The target is a putative anti-sigma regulatory factor, a serine/threonine protein kinase from Roseiflexus.

Target sequence: MLIEAYVATQTIDEGLDALHDMIDRFWDDAARIDRLPSDRWRHLFTMALAEVAANGLRHAYPPDAAERPLRVRLRLFPDRIEALLIDQGVPYQPIASAPHALDDETDIALLPEGGYGLFIARSALESLRYRRTRSGYNCWKLVKKI

Starting minibinder sequence: MSKKEKKERKYLKLHLKNLYFVKEDKQAELDALESAGADPKKQRQLRKGIAIVDKAIAQTKAALA

Modelled complex:
């Protein structure tokens, strides 16, 4: 592990802004050690991370929830970046939000107008994995190879 | 336009740029498989994935209008 960054937020208004600020500092740190991925690579990773974070902030909690805790950790390795996102919302339901098993019988016109964020995120990553802990946390692990 | 609206537009424009990157990657992979005459199941999956990305692009453009 070469670099680590972390942010914890409680509300939607602070969550995405705080995430982008942490990501910007993480890139500055990577540049200082001459390990900055390309502009295109960083854009794809940042989009994927923001989509997963928005999923936790906007969809894992009741619509009227005042607090939507989210924790995000980034780690730079020589060959990859790993992100871990943790929220305390309701369990993720794969059928409701991810057309990740597209086949010839899937009618794109019948897909919901929203809910593509996790599919888009997965498209930009080598791995997007979800786990629900026994303690009631949703854990998302993102991996993008450099 | 308010500070909040300007920030939201900045993120939407960034999101739109990133969606085009995703589309370009999927299209390049599809083109390679088509040229090789290989993996027709993966080709169909890529075409449907591109259609999903195009829907997201359209939604993002509409939000910017």
């Amino acid at each position: 592990m070469l670099i680590e960054a972390y942010v914890a937020t409680q509300t939607i208004d602070e969550g995405l802004d705080a995430l982008h600020d942490m990501i910007d500092r993480f890139w500055d740190d990577a540049a200082r050690i001459d390990r900055l991925p390309s502009d295109r690579w960083r854009h794809l990773f940042t989009m994927a991370l923001a989509e997963v974070a928005a999923n936790g902030l906007r969809h894992a909690y009741p619509p009227d929830a005042a607090e939507r805790p989210l924790r995000v950790r980034l780690r730079l390795f020589p060959d990859r970046i790993e992100a871990l996102l943790i929220d305390q919302g309701v369990p993720y339901q794969p059928i409701a939000s991810a057309p990740h098993a597209l086949d010839d019988e899937t009618d794109i016109a019948l897909l919901p107008e929203g809910g593509y964020g996790l599919f888009i995120a997965r498209s930009a990553l080598e791995s997007l994995r979800y786990r629900r802990t026994r303690s009631g946390y949703n854990c998302w692990k993102l991996v993008k190879k450099i | 336009m308010s500070k909040k609206e300007k920030k939201e537009r900045k993120y939407l424009k960034l999101h739109l740029k990133n969606l085009y990157f995703v589309k370009e990657d999927k299209q390049a992979e599809l083109d390679a498989l088509e040229s090789a005459g290989a993996d027709p199941k993966k080709q169909r999956q890529l075409r449907k994935g591109i259609a999903i990305v195009d829907k997201a692009i359209a939604q993002t453009k509409a939000a910017l209008a």

All structures and binding effects described here are computed, and confirming them would take experiments.

## Mutant 1: p.Asp25Trp

Asp25, in binder helix 1, forms a salt bridge with target Arg40. Replacing it with tryptophan lowers predicted affinity, so the starting design remains the current lead. The mutant cannot be placed reliably on the target; lost charge and added bulk are both plausible causes.

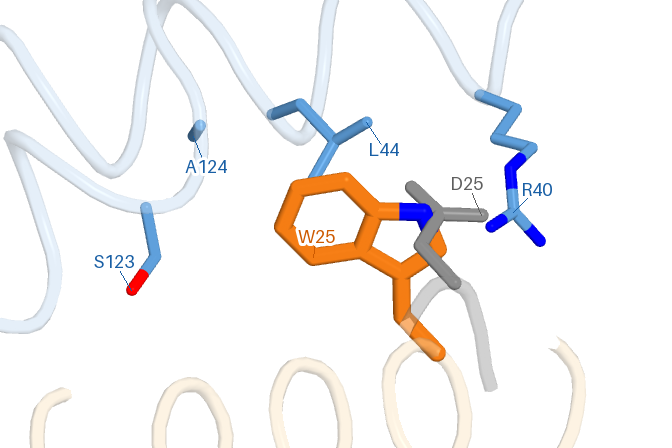
The p.Asp25Trp site near target Arg40 and Leu44, with the old side chain gray, the new one orange and target residues blue. Here and below, any dashes link polar atoms that lie close in one sampled model; the text follows the consensus of the predictions, so the two can differ.

## Mutant 2: p.Gln59Ile

In binder helix 2, Gln59 hydrogen-bonds to the side chain and backbone of target Glu113. Predicted affinity is about the same with isoleucine, and the lead stays. Ile59 only grazes target Tyr116, suggesting that the lost bonds contribute little.

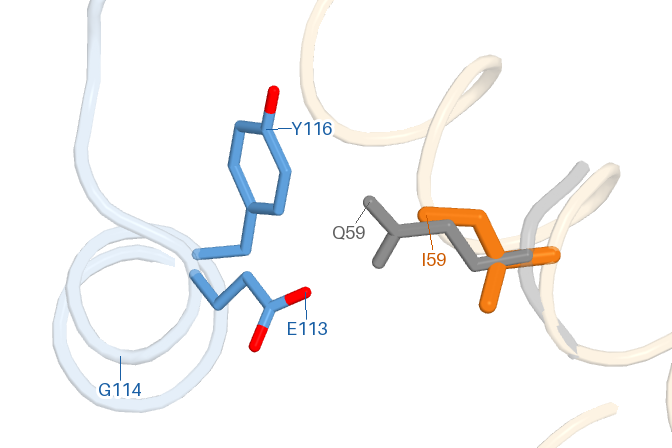
Mutation p.Gln59Ile beside target Glu113 and Tyr116.

## Mutant 3: p.Lys48Arg

Binder Lys48 lies against a target loop, hydrogen-bonding to the backbone of Asp103, Asp104 and Thr106. Arginine leaves predicted affinity essentially unchanged and is not kept. It preserves those bonds and adds a salt bridge to target Asp104, perhaps offset by lost contacts with target Ile108 and, through binder Gln59, the Glu113 backbone.

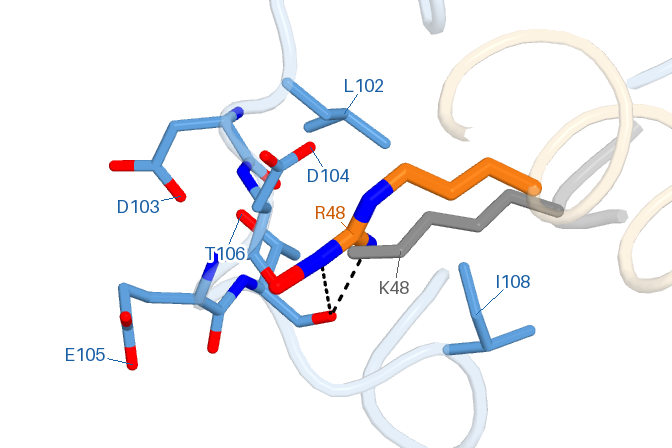
Mutation p.Lys48Arg with target Asp103, Asp104 and Thr106.

## Mutant 4: p.Leu14His/p.Lys26His

Binder Leu14 scarcely reaches target His43, while binder Lys26 rests on target Phe119 and hydrogen-bonds to Ser123. The double mutant has lower predicted affinity and is set aside. No dependable binding geometry emerges, and neither mutation can be singled out.

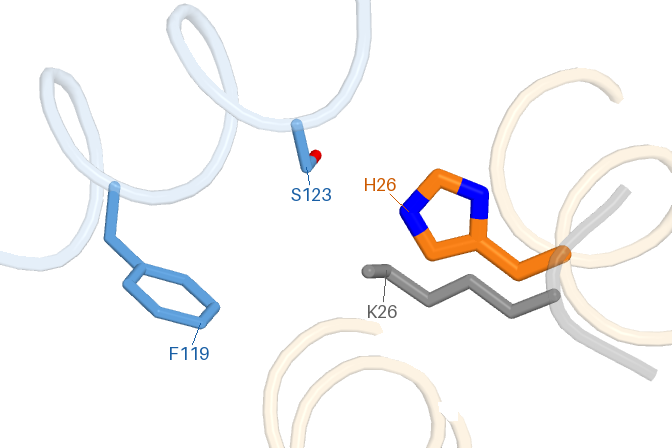
Mutation p.Lys26His near target Phe119 and Ser123.

## Mutant 5: p.Gln59Ala

Alanine removes the amide through which binder Gln59 bonds to target Glu113. Predicted affinity holds steady, and the lead is unchanged. Ala59 makes no persistent target contact, further evidence that these hydrogen bonds are dispensable.

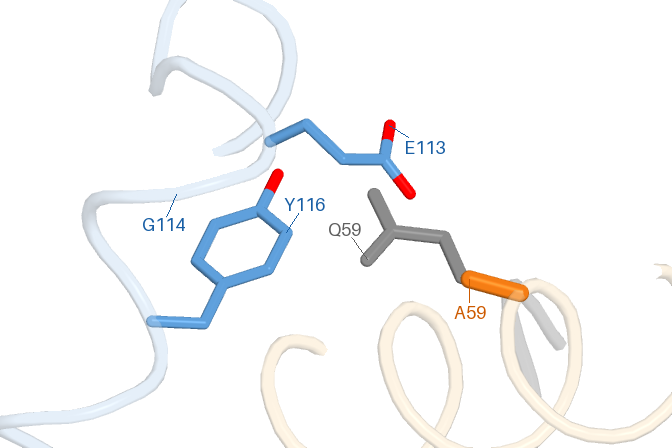
Mutation p.Gln59Ala beside target Glu113 and Tyr116.

## Mutant 6: p.Asp25Glu

This mutation lengthens binder Asp25, the partner of target Arg40, while preserving its charge. Predicted affinity is lower, so aspartate stays. The modelled complex is too uncertain to assign contacts, but the result suggests that side-chain length matters here.

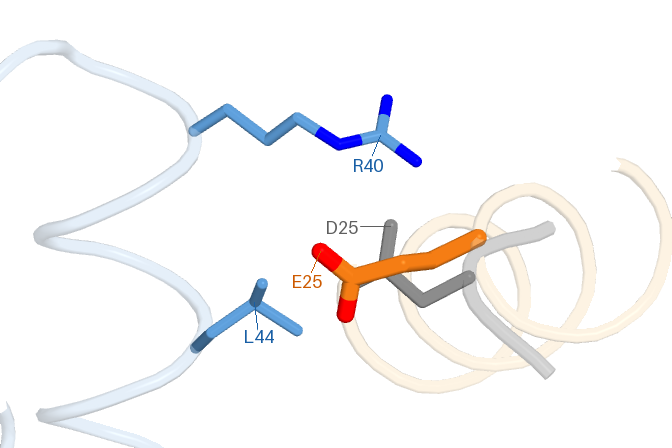
Mutation p.Asp25Glu near target Arg40 and Leu44.

## Mutant 7: p.His15Tyr/p.Lys55Met

Binder His15 touches target Met47 and hydrogen-bonds to Glu51. Binder Lys55 lies against target Ile108 and Tyr116 and bonds to the Ile108 backbone. Together the mutations give higher predicted affinity, and this mutant becomes the current lead.

Tyr15 and Met55 keep the packing partners of their predecessors but lose the hydrogen bonds. Methionine may suit its nonpolar neighbours better than a charged lysine, and tyrosine offers a larger ring, although their separate contributions are unknown.

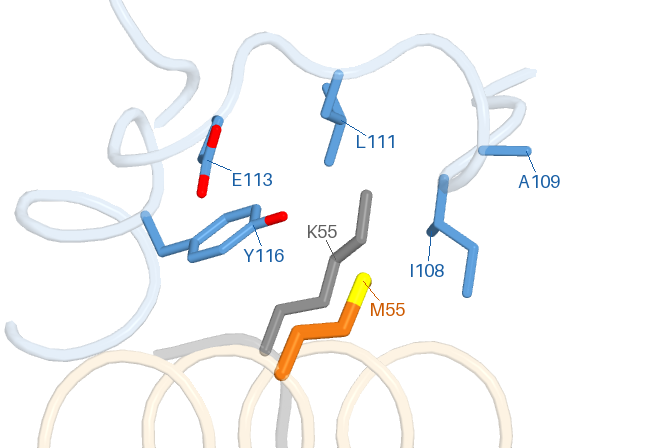
Mutation p.Lys55Met with target Ile108 and Tyr116.

## Mutant 8: p.Val53Ser

Binder Val53 sits against target Ile120. With serine, predicted affinity is far lower, and valine is retained. No trustworthy bound structure results. A small polar group probably weakens hydrophobic packing, either against the target or within the binder.

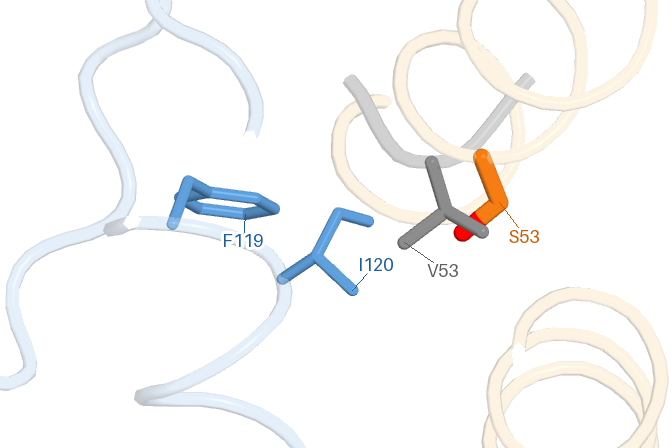
Mutation p.Val53Ser near target Phe119 and Ile120.

## Mutant 9: p.Tyr11Thr

In the current lead, binder Tyr11 contacts target His20. Threonine makes no appreciable difference to predicted affinity and is not adopted. Thr11 has no stable partner on the target, so the ring contact appears to matter little in this background.

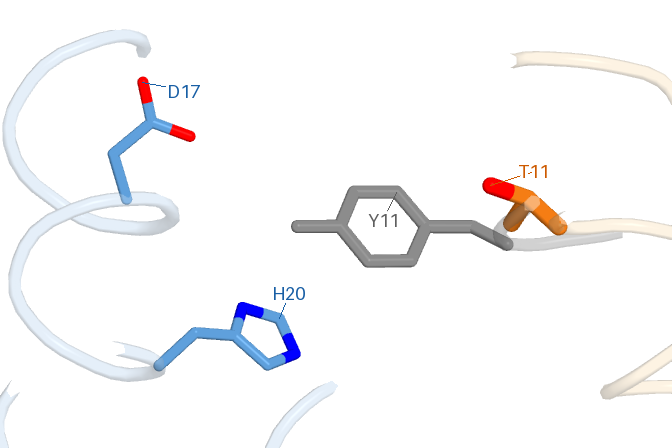
Mutation p.Tyr11Thr beside target Asp17 and His20.

## Mutant 10: p.Leu14Trp

Binder Leu14 makes no consistent contact with the target. Predicted affinity is higher with tryptophan, which is carried forward. Trp14 lies across target His43, Thr46 and Met47 and hydrogen-bonds to His43, while binder Tyr15 gains a bond to target Glu51. The large indole probably covers surface beyond the reach of leucine.

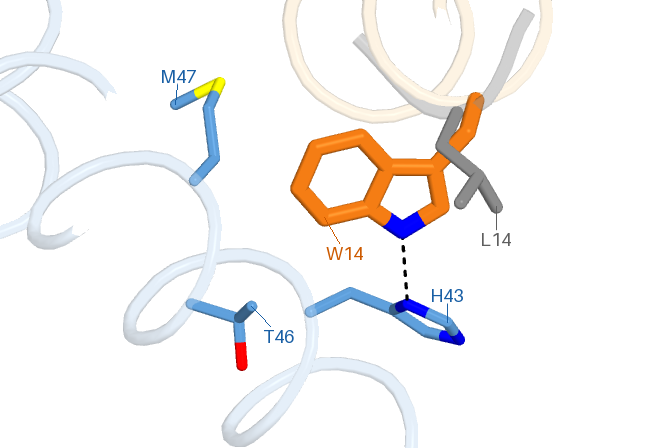
Mutation p.Leu14Trp with target His43, Thr46 and Met47.

## Mutant 11: p.Asn18Phe

Binder Asn18 contacts target His43 and Met47 and hydrogen-bonds to the Leu44 backbone. Phenylalanine gives much higher predicted affinity, making this mutant the current lead.

Phe18 nestles among target Leu44, Met47, Ala48, Ile120 and Ala124. Filling this nonpolar pocket with an aromatic ring likely outweighs the lost backbone bond. The hydrogen bond from binder Tyr15 to target Glu51 also disappears, consistent with a gain driven by hydrophobic burial.

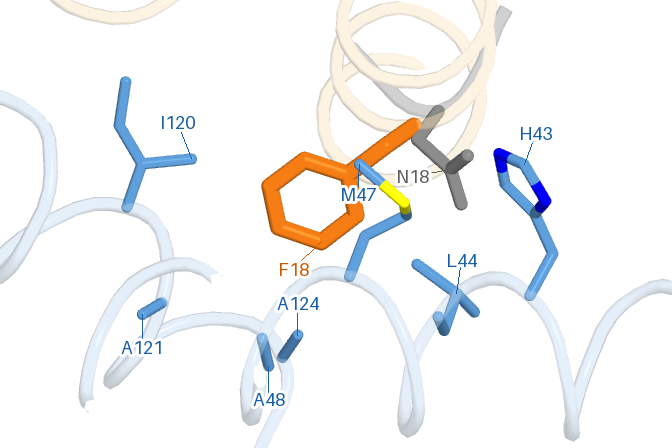
Mutation p.Asn18Phe among target Leu44, Met47, Ala48, Ile120 and Ala124.

## Mutant 12: p.Tyr11Asn/p.Lys17Glu

Binder Tyr11 now rests on target Met47, and binder Lys17 on target His43. The pair of mutations lowers predicted affinity and is dropped. Asn11 disengages, Glu17 keeps the histidine contact, and binder Phe18 loses touch with target Ala48. Reduced packing or the charge reversal could be responsible.

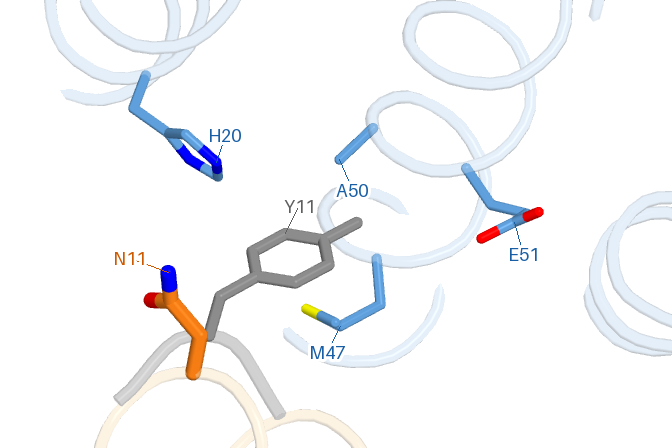
Mutation p.Tyr11Asn near target His20 and Met47.

## Mutant 13: p.Arg44His

Binder Arg44 lies against target Asp104 and forms a salt bridge with it. Predicted affinity is comparable with histidine, and the lead stands. His44 makes no lasting target contact, so the bridge probably adds little, as is common where water competes for charged groups.

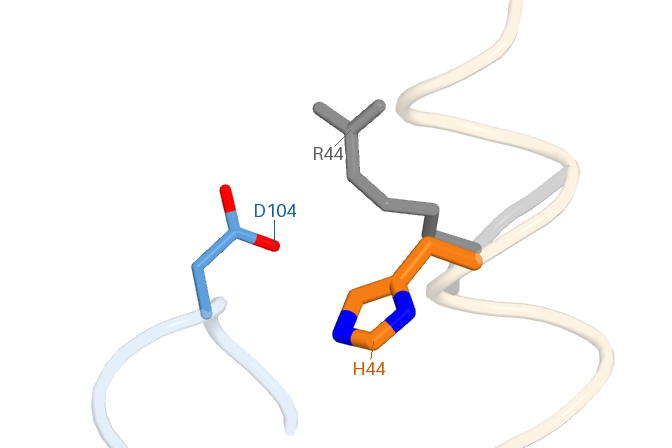
Mutation p.Arg44His beside target Asp104.

## Mutant 14: p.Lys48Asn

In the current lead, binder Lys48 touches target Leu102 and Asp104 and retains its bonds to the loop backbone. Asparagine yields similar predicted affinity and is not retained. Asn48 instead touches target Leu102 and bonds to its backbone, suggesting that the loop accepts different arrangements.

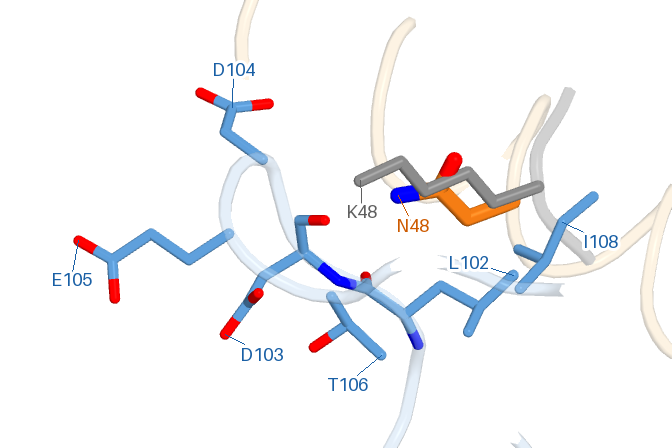
Mutation p.Lys48Asn with target Leu102, Asp103 and Asp104.

## Mutant 15: p.Asp25Glu/p.Lys48Val

Binder Asp25 pairs with target Arg40, and binder Lys48 engages the target loop around Asp104. Mutating both lowers predicted affinity, leaving the lead in place. Glu25 keeps the salt bridge, Val48 touches only target Leu102, and binder Ile52 loses target Leu102 and Ile108. Glutamate is a likely contributor, since it is unfavourable alone in mutant 6, but looser loop packing may also count.

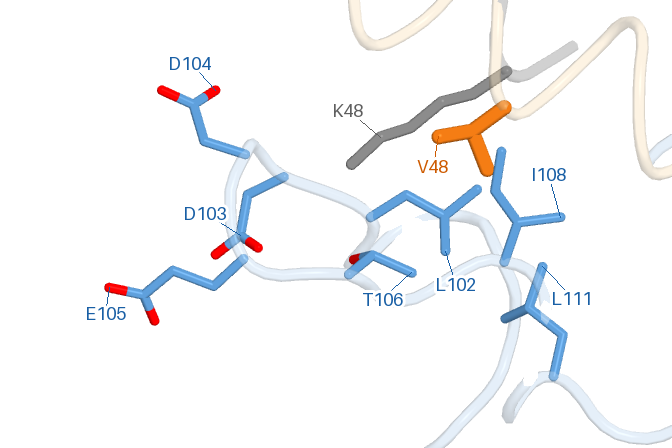
Mutation p.Lys48Val near target Leu102, Asp104 and Ile108.

## Mutant 16: p.Phe18Met/p.Phe21Leu

Binder Phe18 fills the nonpolar pocket, while binder Phe21 lies against target Arg40, His43 and Leu44. Without these rings predicted affinity is much lower, so both are kept. Met18 reaches only target His43 and Met47, and Leu21 loses the His43 contact. Vacating the pocket is a likely cause, although the mutations are not tested separately.

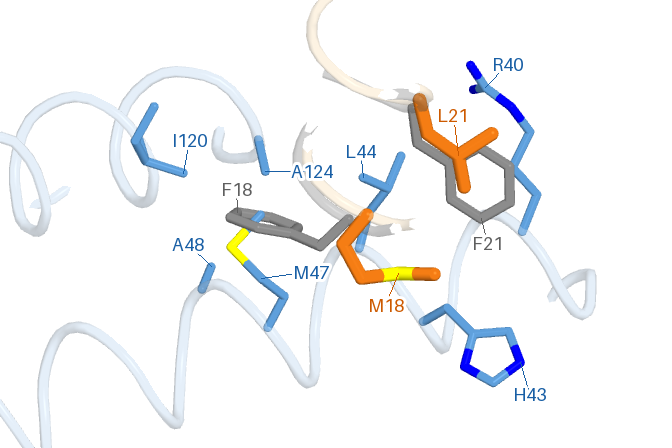
Mutations p.Phe18Met/p.Phe21Leu with target Arg40, His43, Leu44, Met47 and Ile120.

## Mutant 17: p.Val22Trp

Binder Val22 contacts target Ile120. Tryptophan sharply lowers predicted affinity and is discarded. Trp22 touches and hydrogen-bonds to target Ile120 and Ser123, but binder Phe18 loses target Ala48 and Ala124. The bulky indole probably pushes the phenylalanine partly out of its pocket, costing more than the new contacts return.

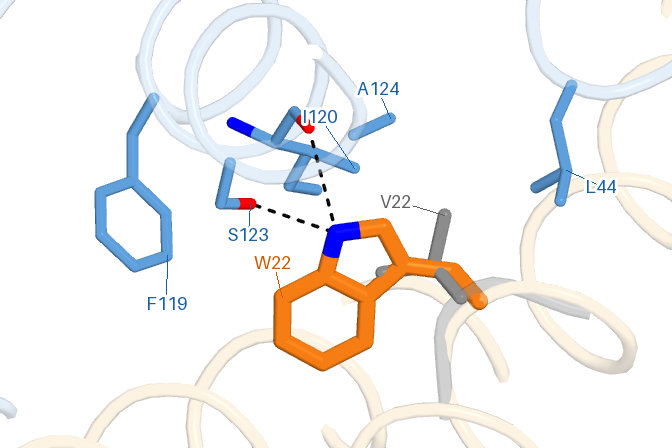
Mutation p.Val22Trp beside target Ile120, Ser123 and Ala124.

## Mutant 18: p.Gln45Ile

Binder Gln45 only brushes target Leu102. Predicted affinity stays level with isoleucine, and the lead is unchanged. Ile45 settles against target Leu102 and Asp103; the contacts do not explain why this brings no gain.

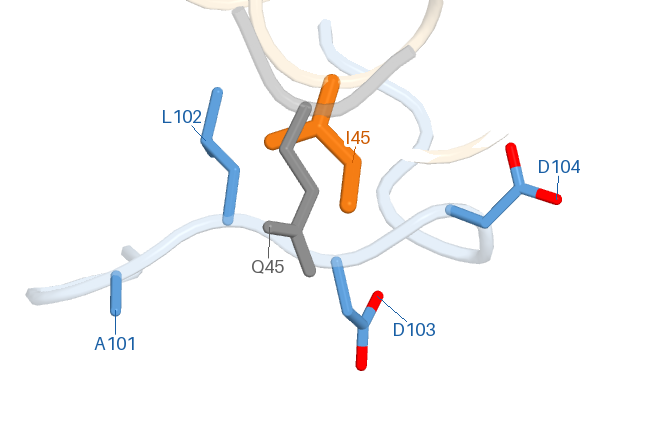
Mutation p.Gln45Ile near target Leu102 and Asp103.

## Mutant 19: p.Lys48Asp

Aspartate reverses the charge of binder Lys48, which bonds to the backbone of the acidic target loop. Predicted affinity is about the same, and lysine stays. Asp48 has no regular target contact, binder Arg44 loses its salt bridge, and binder Ile52 loses target Leu102 and Leu111. These loop contacts therefore seem to contribute little overall.

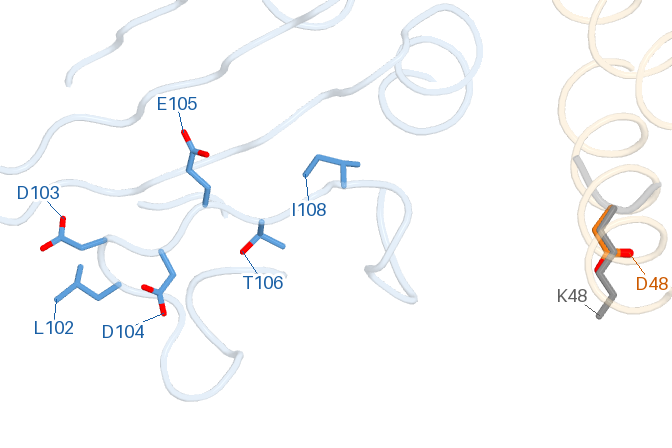
Mutation p.Lys48Asp with target Asp103, Asp104 and Thr106.

## Final design

The best design is mutant 11, which carries p.Leu14Trp/p.His15Tyr/p.Asn18Phe/p.Lys55Met. Its predicted affinity is far higher than that of the starting design, and its interface is modelled with confidence.

Final sequence: MSKKEKKERKYLKWYLKFLYFVKEDKQAELDALESAGADPKKQRQLRKGIAIVDMAIAQTKAALA

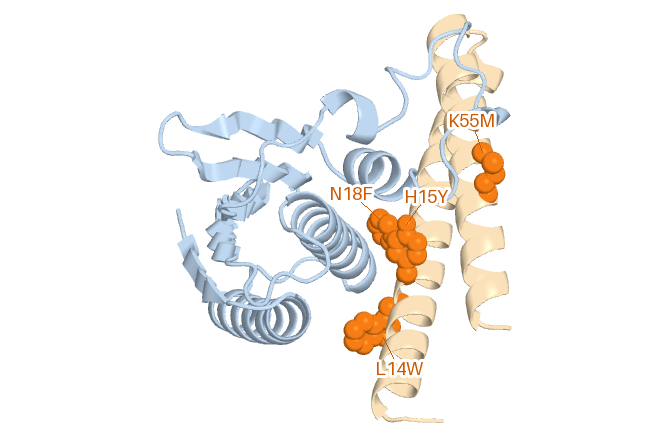
The final complex, with the target pale blue, the binder pale orange and side chains that differ from the start as orange spheres.

The predictions favour hydrophobic packing on the target helices bearing Met47 and Ile120. The clearest gains come from binder Phe18 in the nonpolar pocket and Trp14 across target His43 and Met47. Binder Tyr15 and Met55 are favoured as a pair, and Phe21 is worth keeping, though it is never varied alone. Beside target Ile120, compact nonpolar valines suit binder positions 22 and 53. Opposite target Arg40, binder position 25 prefers aspartate to glutamate or tryptophan.

The predictions argue against bulk at binder position 22, a small polar residue at 53, and removing the rings at 18 and 21 together. Single mutations at binder positions 44, 45, 48 and 59, which face the target loop, are tolerated but offer no predicted gain.